Student: The target is a guanylate cyclase domain-containing protein from Thermomonosporaceae, and the binder is a 64-residue minibinder.

Target sequence: MSCTNGFGNVRLMYRLVMAVDVEKYSARDAREQLRAQTELHRIINVAAQNTGLDQREWYEQVSGDGELAVLPEDVDVSVVVGDFTRQLETILGEFNRKAATRLRLRVAMHHGTLTPGPFGPAGDAPIVVSRLLDARPLRRLLADEQDRDLALIVSQSLYQDVIRTGFCSLDPEEFQPVRVNAKGIQYHGFVRRTEHARMAPVALRAAAAGGGVGLIAIPGGRA

Starting binder: MSKFDQKEYLEELAEQVESEEEYLEEIQELYDIISQNIQNFDKEQKDLFYEFLDHPLEGLDQFD

In silico complex, binder last:
Amino acid sequence: MSCTNGFGNVRLMYRLVMAVDVEKYSARDAREQLRAQTELHRIINVAAQNTGLDQREWYEQVSGDGELAVLPEDVDVSVVVGDFTRQLETILGEFNRKAATRLRLRVAMHHGTLTPGPFGPAGDAPIVVSRLLDARPLRRLLADEQDRDLALIVSQSLYQDVIRTGFCSLDPEEFQPVRVNAKGIQYHGFVRRTEHARMAPVALRAAAAGGGVGLIAIPGGRA
Amino acid sequence: MSKFDQKEYLEELAEQVESEEEYLEEIQELYDIISQNIQNFDKEQKDLFYEFLDHPLEGLDQFD
């Protein structure tokens, strides 16, 4: 590893990165796309509140069918991988019991390196999480298990450091190793396959201030 | 007194458009603007976005 490269100090960051996609978003009509887009981001927000995560500190790239989030350096990674994931699934289940069209999610997580960039975070972590999110084993999990609302894949390093060690609320035995081939490169991850018994509802209450004023379109908003 | 009411704004928008399709197009344009700018939102602007998420569906009910 080179100590310097002639470009001065590059601020490297080591962060938890999460990516989320809505299954079959583009197959929905416009009304259902609006519902899916709204509920996706609302569910992420509520899950963060219920687990004591301050989503305002996240770096987010948001779209209709998904989100990429870089969480702050001081976040409790075991809470995000465990409790937050469980809240996502619980809230999804509650929504889907009443919904005409179910919202079904693929979620990928990786803890790795990145740097700030003019168009958002750059480096290996966003690439790894994107490859894991698109992995065939993850897509097949939702295709094969129609009653499943959420499919989770984590990087091999995240599994080994956080899940296998027993510090998070997800059971290591629910996960299976997978190989992910993308653009000639092989990535290794772990897919959670036995979620139902471990995701029993947990009554979590987080006091989160949701105050605010009406939404103002940018750039017309005041700061 | 000058507090912006997102629910009232969206209800008025639903009354001004001629169809559900036009309403959906207007809301999608708002989401596109948010998506283009959210990486630059401060905490107050993020709170406004999170509050907004409850309202677009309510305006849609006017077309049922």
């Amino acid at each position: 590893m080179s100590c310097t490269n002639g470009f001065g100090n590059v601020r490297l960051m080591y962060r938890l990165v999460m990516a989320v996609d809505v299954e079959k978003y583009s197959a929905r009509d416009a009304r259902e796309q609006l519902r899916a887009q709204t509920e996706l981001h609302r569910i992420i927000n509520v899950a963060a509140q219920n687990t004591g995560l301050d989503q305002r500190e996240w770096y987010e790239q948001v779209s209709g069918d998904g989100e990429l989030a870089v969480l702050p350096e001081d976040v409790d990674v075991s809470v995000v991988v465990g409790d937050f994931t469980r809240q996502l699934e619980t809230i999804l289940g509650e929504f889907n019991r009443k919904a005409a069209t179910r919202l079904r999610l693929r979620v990928a997580m990786h803890h790795g390196t990145l740097t700030p960039g003019p168009f958002g975070p750059a480096g290996d972590a966003p690439i790894v999480v994107s490859r894991l999110l698109d992995a065939r084993p993850l897509r097949r999990l939702l295709a094969d298990e129609q009653d499943r609302d959420l499919a989770l894949i984590v990087s091999q390093s995240l599994y080994q450091d956080v899940i296998r060690t027993g510090f998070c609320s997800l059971d290591p035995e629910e996960f299976q190793p997978v190989r992910v081939n993308a653009k000639g490169i092989q990535y290794h991850g772990f897919v959670r396959r036995t979620e139902h018994a471990r995701m029993a509802p947990v009554a979590l209450r987080a006091a989160a201030a949701g105050g605010g004023v009406g939404l103002i379109a940018i750039p017309g908003g005041r700061a | 007194m000058s507090k912006f009411d997102q629910k009232e704004y969206l209800e008025e928008l639903a009354e001004q458009v001629e169809s559900e399709e036009e309403y959906l197009e207007e809301i999608q344009e708002l989401y596109d603007i948010i998506s283009q700018n959210i990486q630059n939102f401060d905490k107050e602007q993020k709170d406004l976005f999170y509050e907004f998420l409850d309202h677009p569906l309510e305006g849609l009910d006017q077309f049922d």

What is the site like?

Tutor: It runs along a target helix, where hydrophobic L34 lies among R31, R35, Q37, T38 and H41, and extends past R56 to a strand bearing E60 and V62. The binder covers it mainly with its second and third helices. All structures and binding effects here are computed predictions, not laboratory measurements.

Student: What does the binder mutation D54E do?

Tutor: It scores above the starting design and becomes the running best. On the third helix, aspartate and glutamate alike only graze target R42. The longer side chain might bring its negative charge nearer that arginine, but the contacts don't explain the gain.

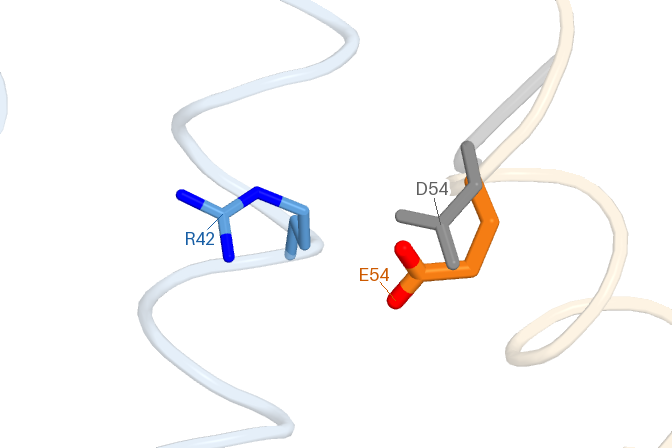
D54E beside target R42, with the old side chain gray, the new one orange and the target blue. Dashes in these pictures mark polar contacts in a single prediction; the discussion ignores those that don't recur across predictions.

Student: Keeping that, what about L57F on the same helix?

Tutor: This mutant scores far below the running best. Leucine nestles among target L34, R35, T38 and E39, while phenylalanine keeps only L34 and R35. Binder L24 also loses target A30 and L34, and binder Y31 switches its hydrogen bond from target T38 to H41. The bulky ring probably shifts the surrounding interface.

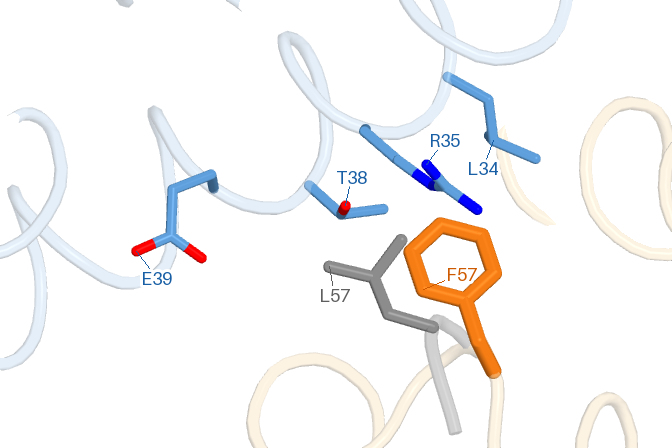
L57F with target L34, R35, T38 and E39.

Student: And L60V, a turn further along?

Tutor: It is predicted to be deleterious. Leucine rests against target R31, which the shorter valine hardly reaches. Although binder Q28 gains target L34, binder L24 loses target A30, and binder L57 loses target T38 and E39. Leucine's reach may help seat this end of the helix.

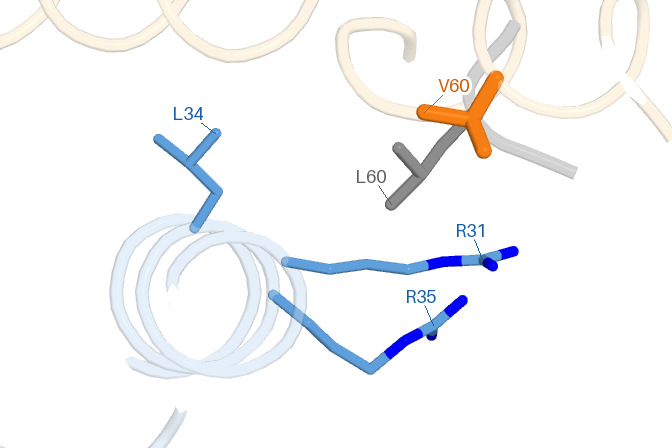
L60V with target R31, L34 and R35.

Student: How does Y50H fare, in the middle of that helix?

Tutor: It scores far below the running best. Tyrosine lies against target N45 and Q55, hydrogen bonding to the Q55 backbone and to target E60. The mutant cannot be placed reliably on the target, perhaps because histidine is too short to span those partners.

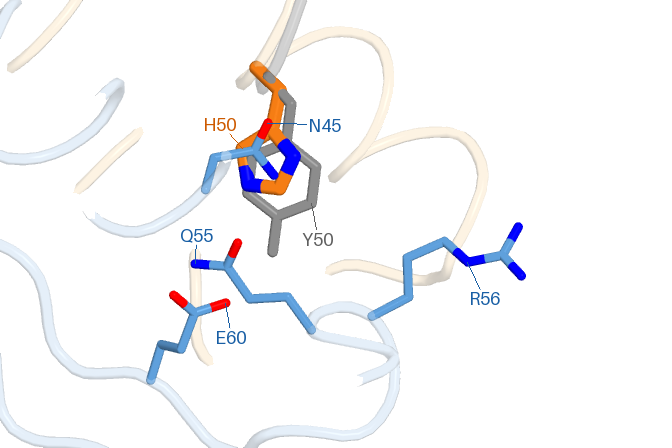
Y50H overlaid on the earlier pose, with target N45, Q55, R56 and E60.

Student: What happens with L57K?

Tutor: The prediction is strongly deleterious, and no dependable binding arrangement emerges. Leucine's contacts with target L34, R35, T38 and E39 suggest why: lysine would bring a positive charge into a snug spot beside an arginine.

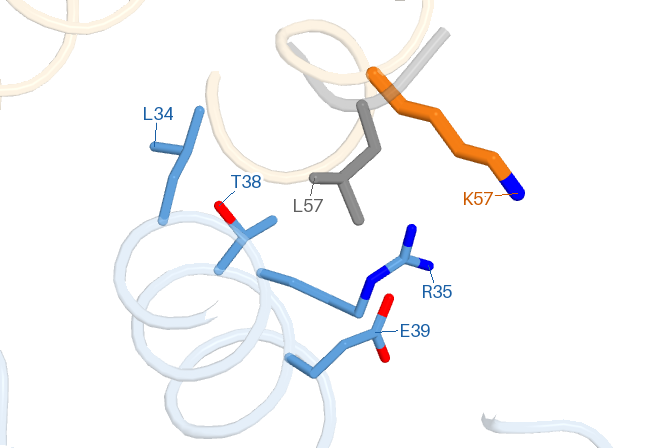
L57K with target L34, R35, T38 and E39.

Student: What about Q28F, on the second helix?

Tutor: This mutant scores above the running best and replaces it. Glutamine's hydrogen bond to target Q37 gives way to a ring lying against target Q33 and L34. Binder S35 also loses its hydrogen bond to the backbone of target V62, so the added nonpolar contact apparently outweighs both bonds.

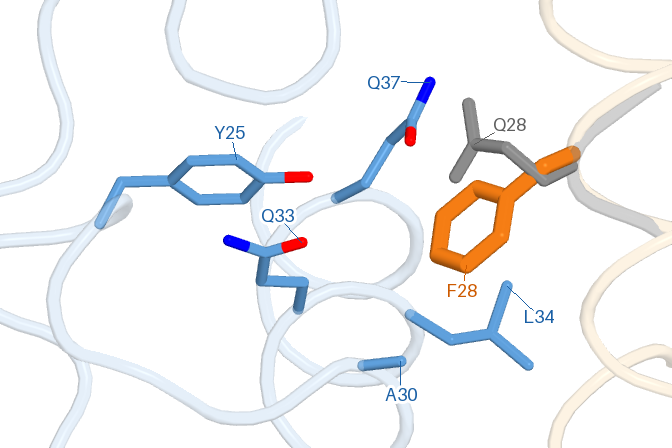
Q28F with target Y25, A30, Q33, L34 and Q37.

Student: With D54E and Q28F in place, how does L57M do?

Tutor: It scores below the running best. Methionine retains target R35, T38 and E39 but loses L34. Being hydrophobic seems insufficient here, and leucine's branched shape probably matters too.

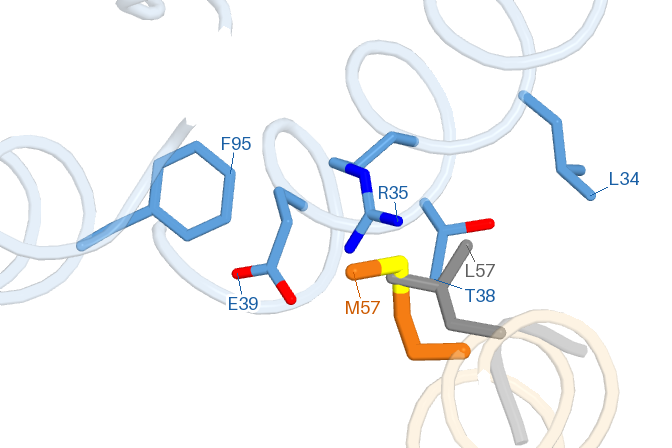
L57M with target L34, R35, T38, E39 and F95.

Student: And Y50G?

Tutor: It is predicted to be strongly deleterious, leaving the binder's placement uncertain. Glycine has no side chain to replace tyrosine's contacts with target N45, Q55 and E60, and it may also loosen the helix.

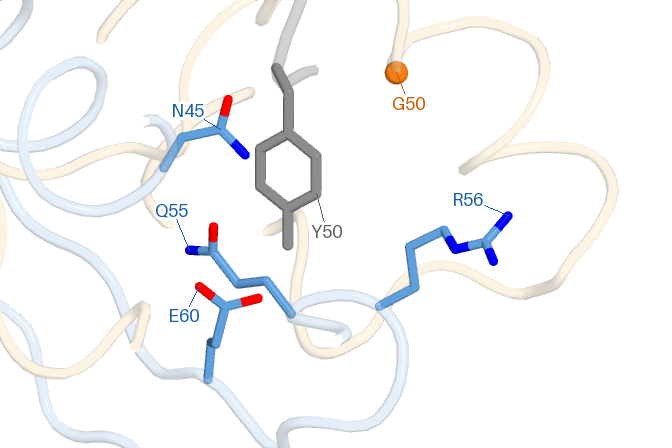
Y50G overlaid on the earlier pose, with target N45, Q55, R56 and E60.

Student: What does L60D do?

Tutor: It scores far below the running best, with no trustworthy model of the complex. Leucine now leans on target R31 and R35. An acid might seem a natural partner for them, but arginine also has a hydrocarbon stem, which leucine probably covers better than short, charged aspartate.

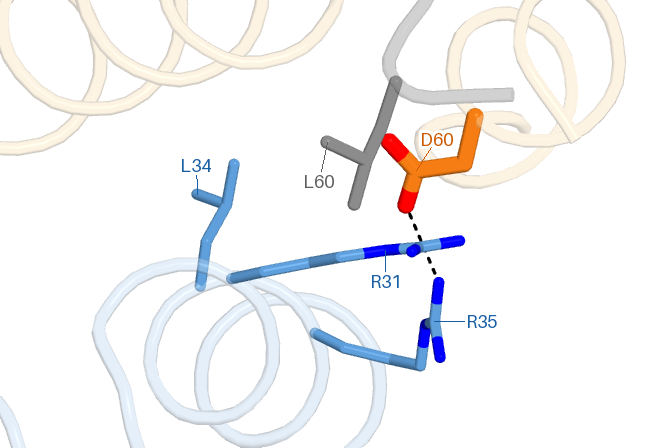
L60D with target R31, L34 and R35.

Student: Back on the second helix, what about Y31N?

Tutor: That mutation is predicted to be strongly deleterious. Tyrosine covers target L34, Q37 and T38 and hydrogen bonds to T38, whereas asparagine offers only a hydrogen bond to Q37. Elsewhere, binder F28 gains target Q37 and binder S35 regains its backbone bond, but binder K43 comes close to the like-charged target R56. The new contacts apparently cannot make up for the ring.

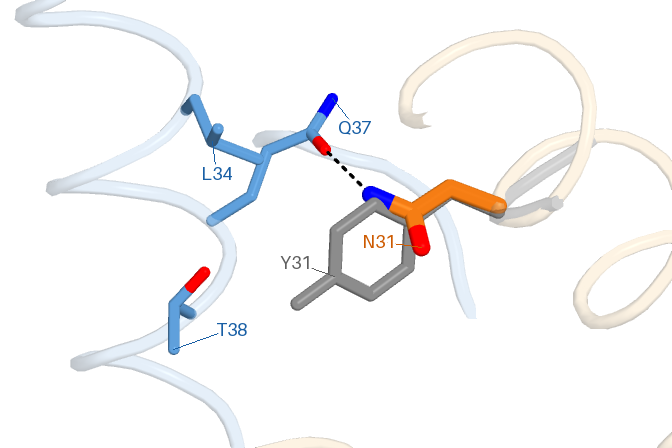
Y31N with target L34, Q37 and T38.

Student: How about L60W?

Tutor: The mutant scores far below the running best. Tryptophan keeps leucine's contacts with target R31 and R35 and adds L34, but binder L57 loses target L34 and T38. The large ring seems to gain its contact at a neighbour's expense.

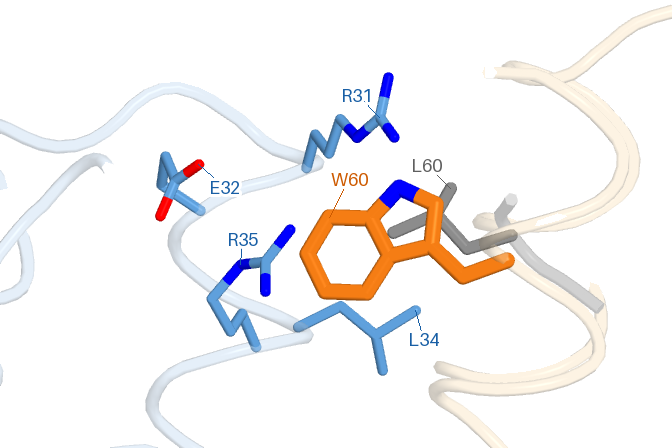
L60W with target R31, E32, L34 and R35.

Student: What comes of E25K, on the second helix?

Tutor: It is predicted to be beneficial and joins the running best. Neither side chain touches the target consistently, though binder S35 recovers its hydrogen bond to the backbone of target V62. Reversing a charge might ease repulsion within this acidic binder, but direct contacts give no explanation.

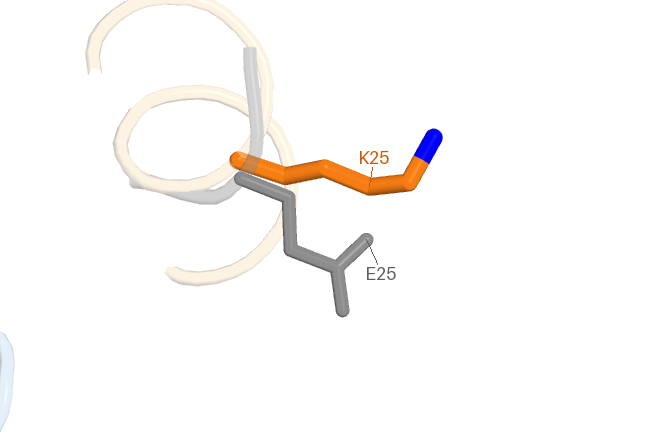
E25K, with no target residue near enough to draw.

Student: Carrying D54E, Q28F and E25K, what does Y31T do?

Tutor: It scores far below the running best, and its position on the target is unresolved. Threonine has a hydroxyl too, but presumably lacks the reach to bond with target T38 while covering L34 and Q37 as tyrosine does.

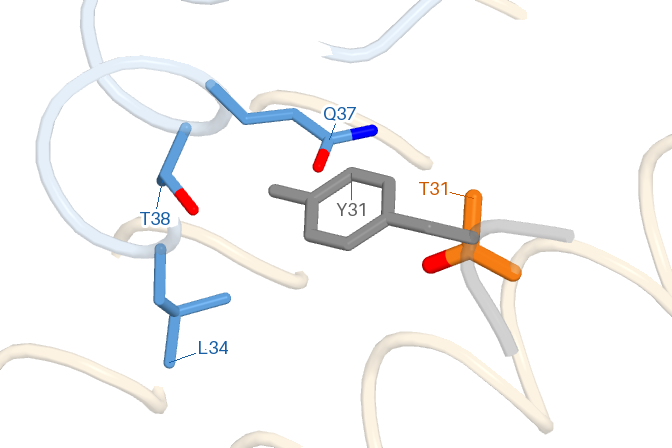
Y31T overlaid on the earlier pose, with target L34, Q37 and T38.

Student: And Y50G in this background?

Tutor: Again the prediction is strongly deleterious, with no reliable placement. E25K evidently doesn't compensate for removing tyrosine's links to target N45, Q55 and E60.

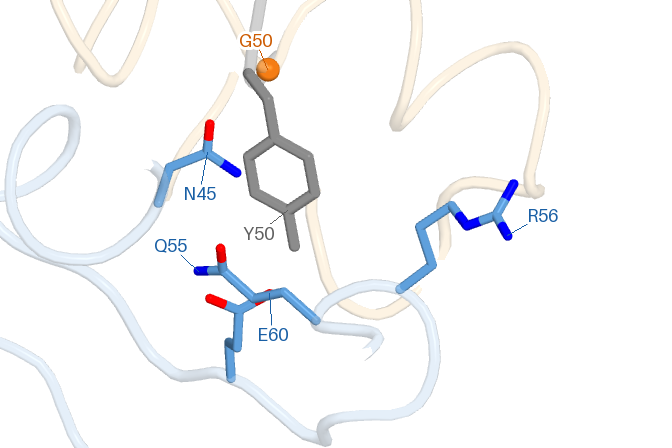
Y50G in the E25K background, overlaid on the earlier pose with target N45, Q55, R56 and E60.

Student: What about Q16E, on the first helix?

Tutor: It is predicted to be neutral, so the running best keeps glutamine. Neither residue makes lasting contact with the target, which fits the lack of a clear effect.

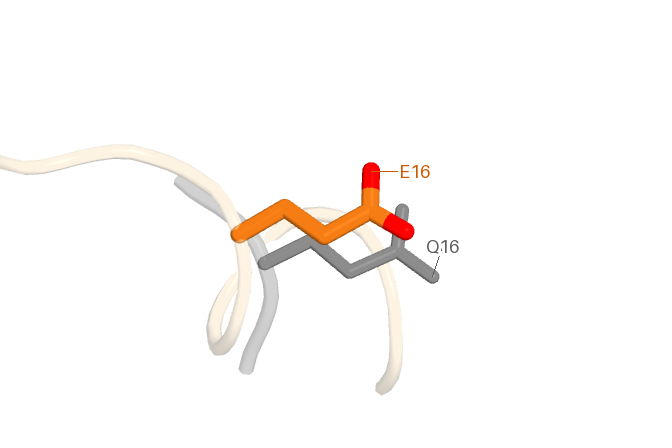
Q16E, with no target residue near enough to draw.

Student: How does Y50A compare?

Tutor: It scores far below the running best and yields no convincing complex. Alanine suits helices well, so glycine's flexibility is unlikely to be the whole story. Histidine, glycine and alanine all lack the long, hydroxyl-tipped ring that bridges target N45, Q55 and E60.

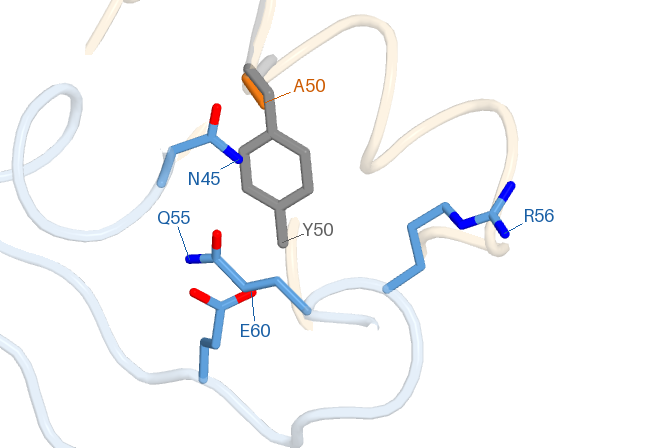
Y50A overlaid on the earlier pose, with target N45, Q55, R56 and E60.

Student: And D47Q, a turn earlier on the third helix?

Tutor: This mutation is predicted to be strongly deleterious. Aspartate sits against target R56 and forms a salt bridge with it. With neutral glutamine, the binder's placement becomes uncertain, suggesting that the charge pairing matters.

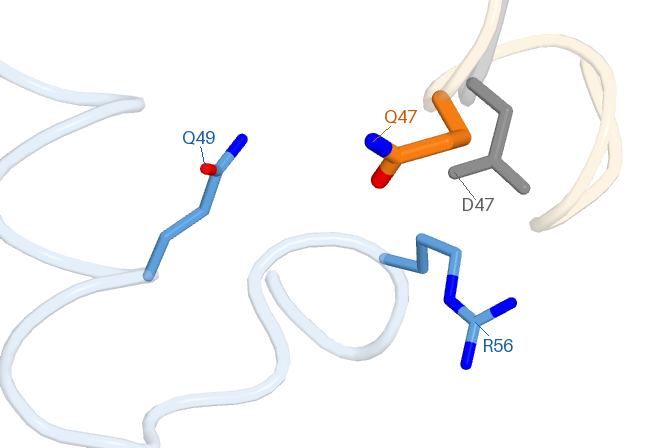
D47Q overlaid on the earlier pose, with target Q49 and R56.

Student: What does F49T do on that helix?

Tutor: It scores far below the running best, without a dependable fit to the target. Phenylalanine lies against target H41, and small, polar threonine probably cannot supply the same broad surface.

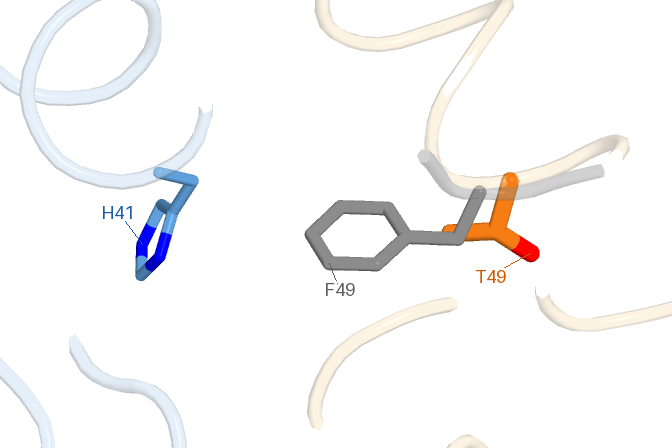
F49T with target H41.

Student: Which design is best overall?

Tutor: The one combining D54E, Q28F and E25K. It scores far above the start, and its interface is predicted with confidence.

Final binder: MSKFDQKEYLEELAEQVESEEEYLKEIFELYDIISQNIQNFDKEQKDLFYEFLEHPLEGLDQFD

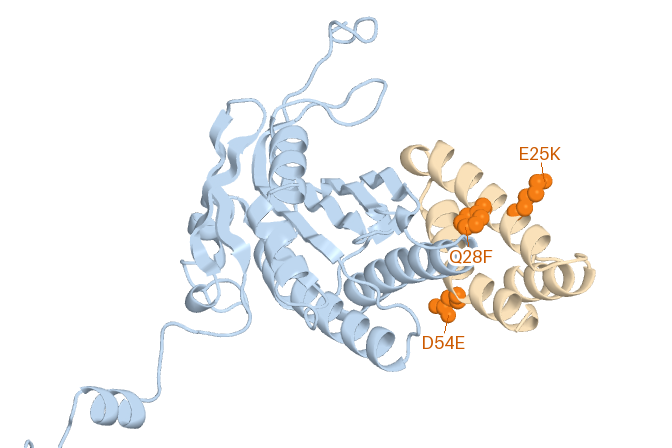
The final complex, with the target pale blue, the binder pale orange, and binder K25, F28 and E54 as orange spheres.

Student: So what does this target want from a binder?

Tutor: The predictions favor a hydrophobic cover around target L34, formed by binder L24, I27, F28, Y31 and L57. Phenylalanine is preferred to glutamine at position 28, and tyrosine at 31 supplies both a ring and a hydrogen bond to target T38. At binder positions 57 and 60, leucine scores above every alternative tried.

Further along, they favor binder F49 against target H41, binder Y50 bridging target Q55 and E60, and an acid at binder position 47 facing target R56. The model also pairs binder E20 and D64 with target R31, binder D61 with target R35, and binder K43 and K46 with target E57 and E60, though no mutant tests those salt bridges. Away from the close contacts, binder K25 and E54 are favored for less certain reasons.

The predictions argue against shrinking the binder's aromatics at 31, 49 and 50, neutralizing its D47, or putting charges or bulky rings at its positions 57 and 60.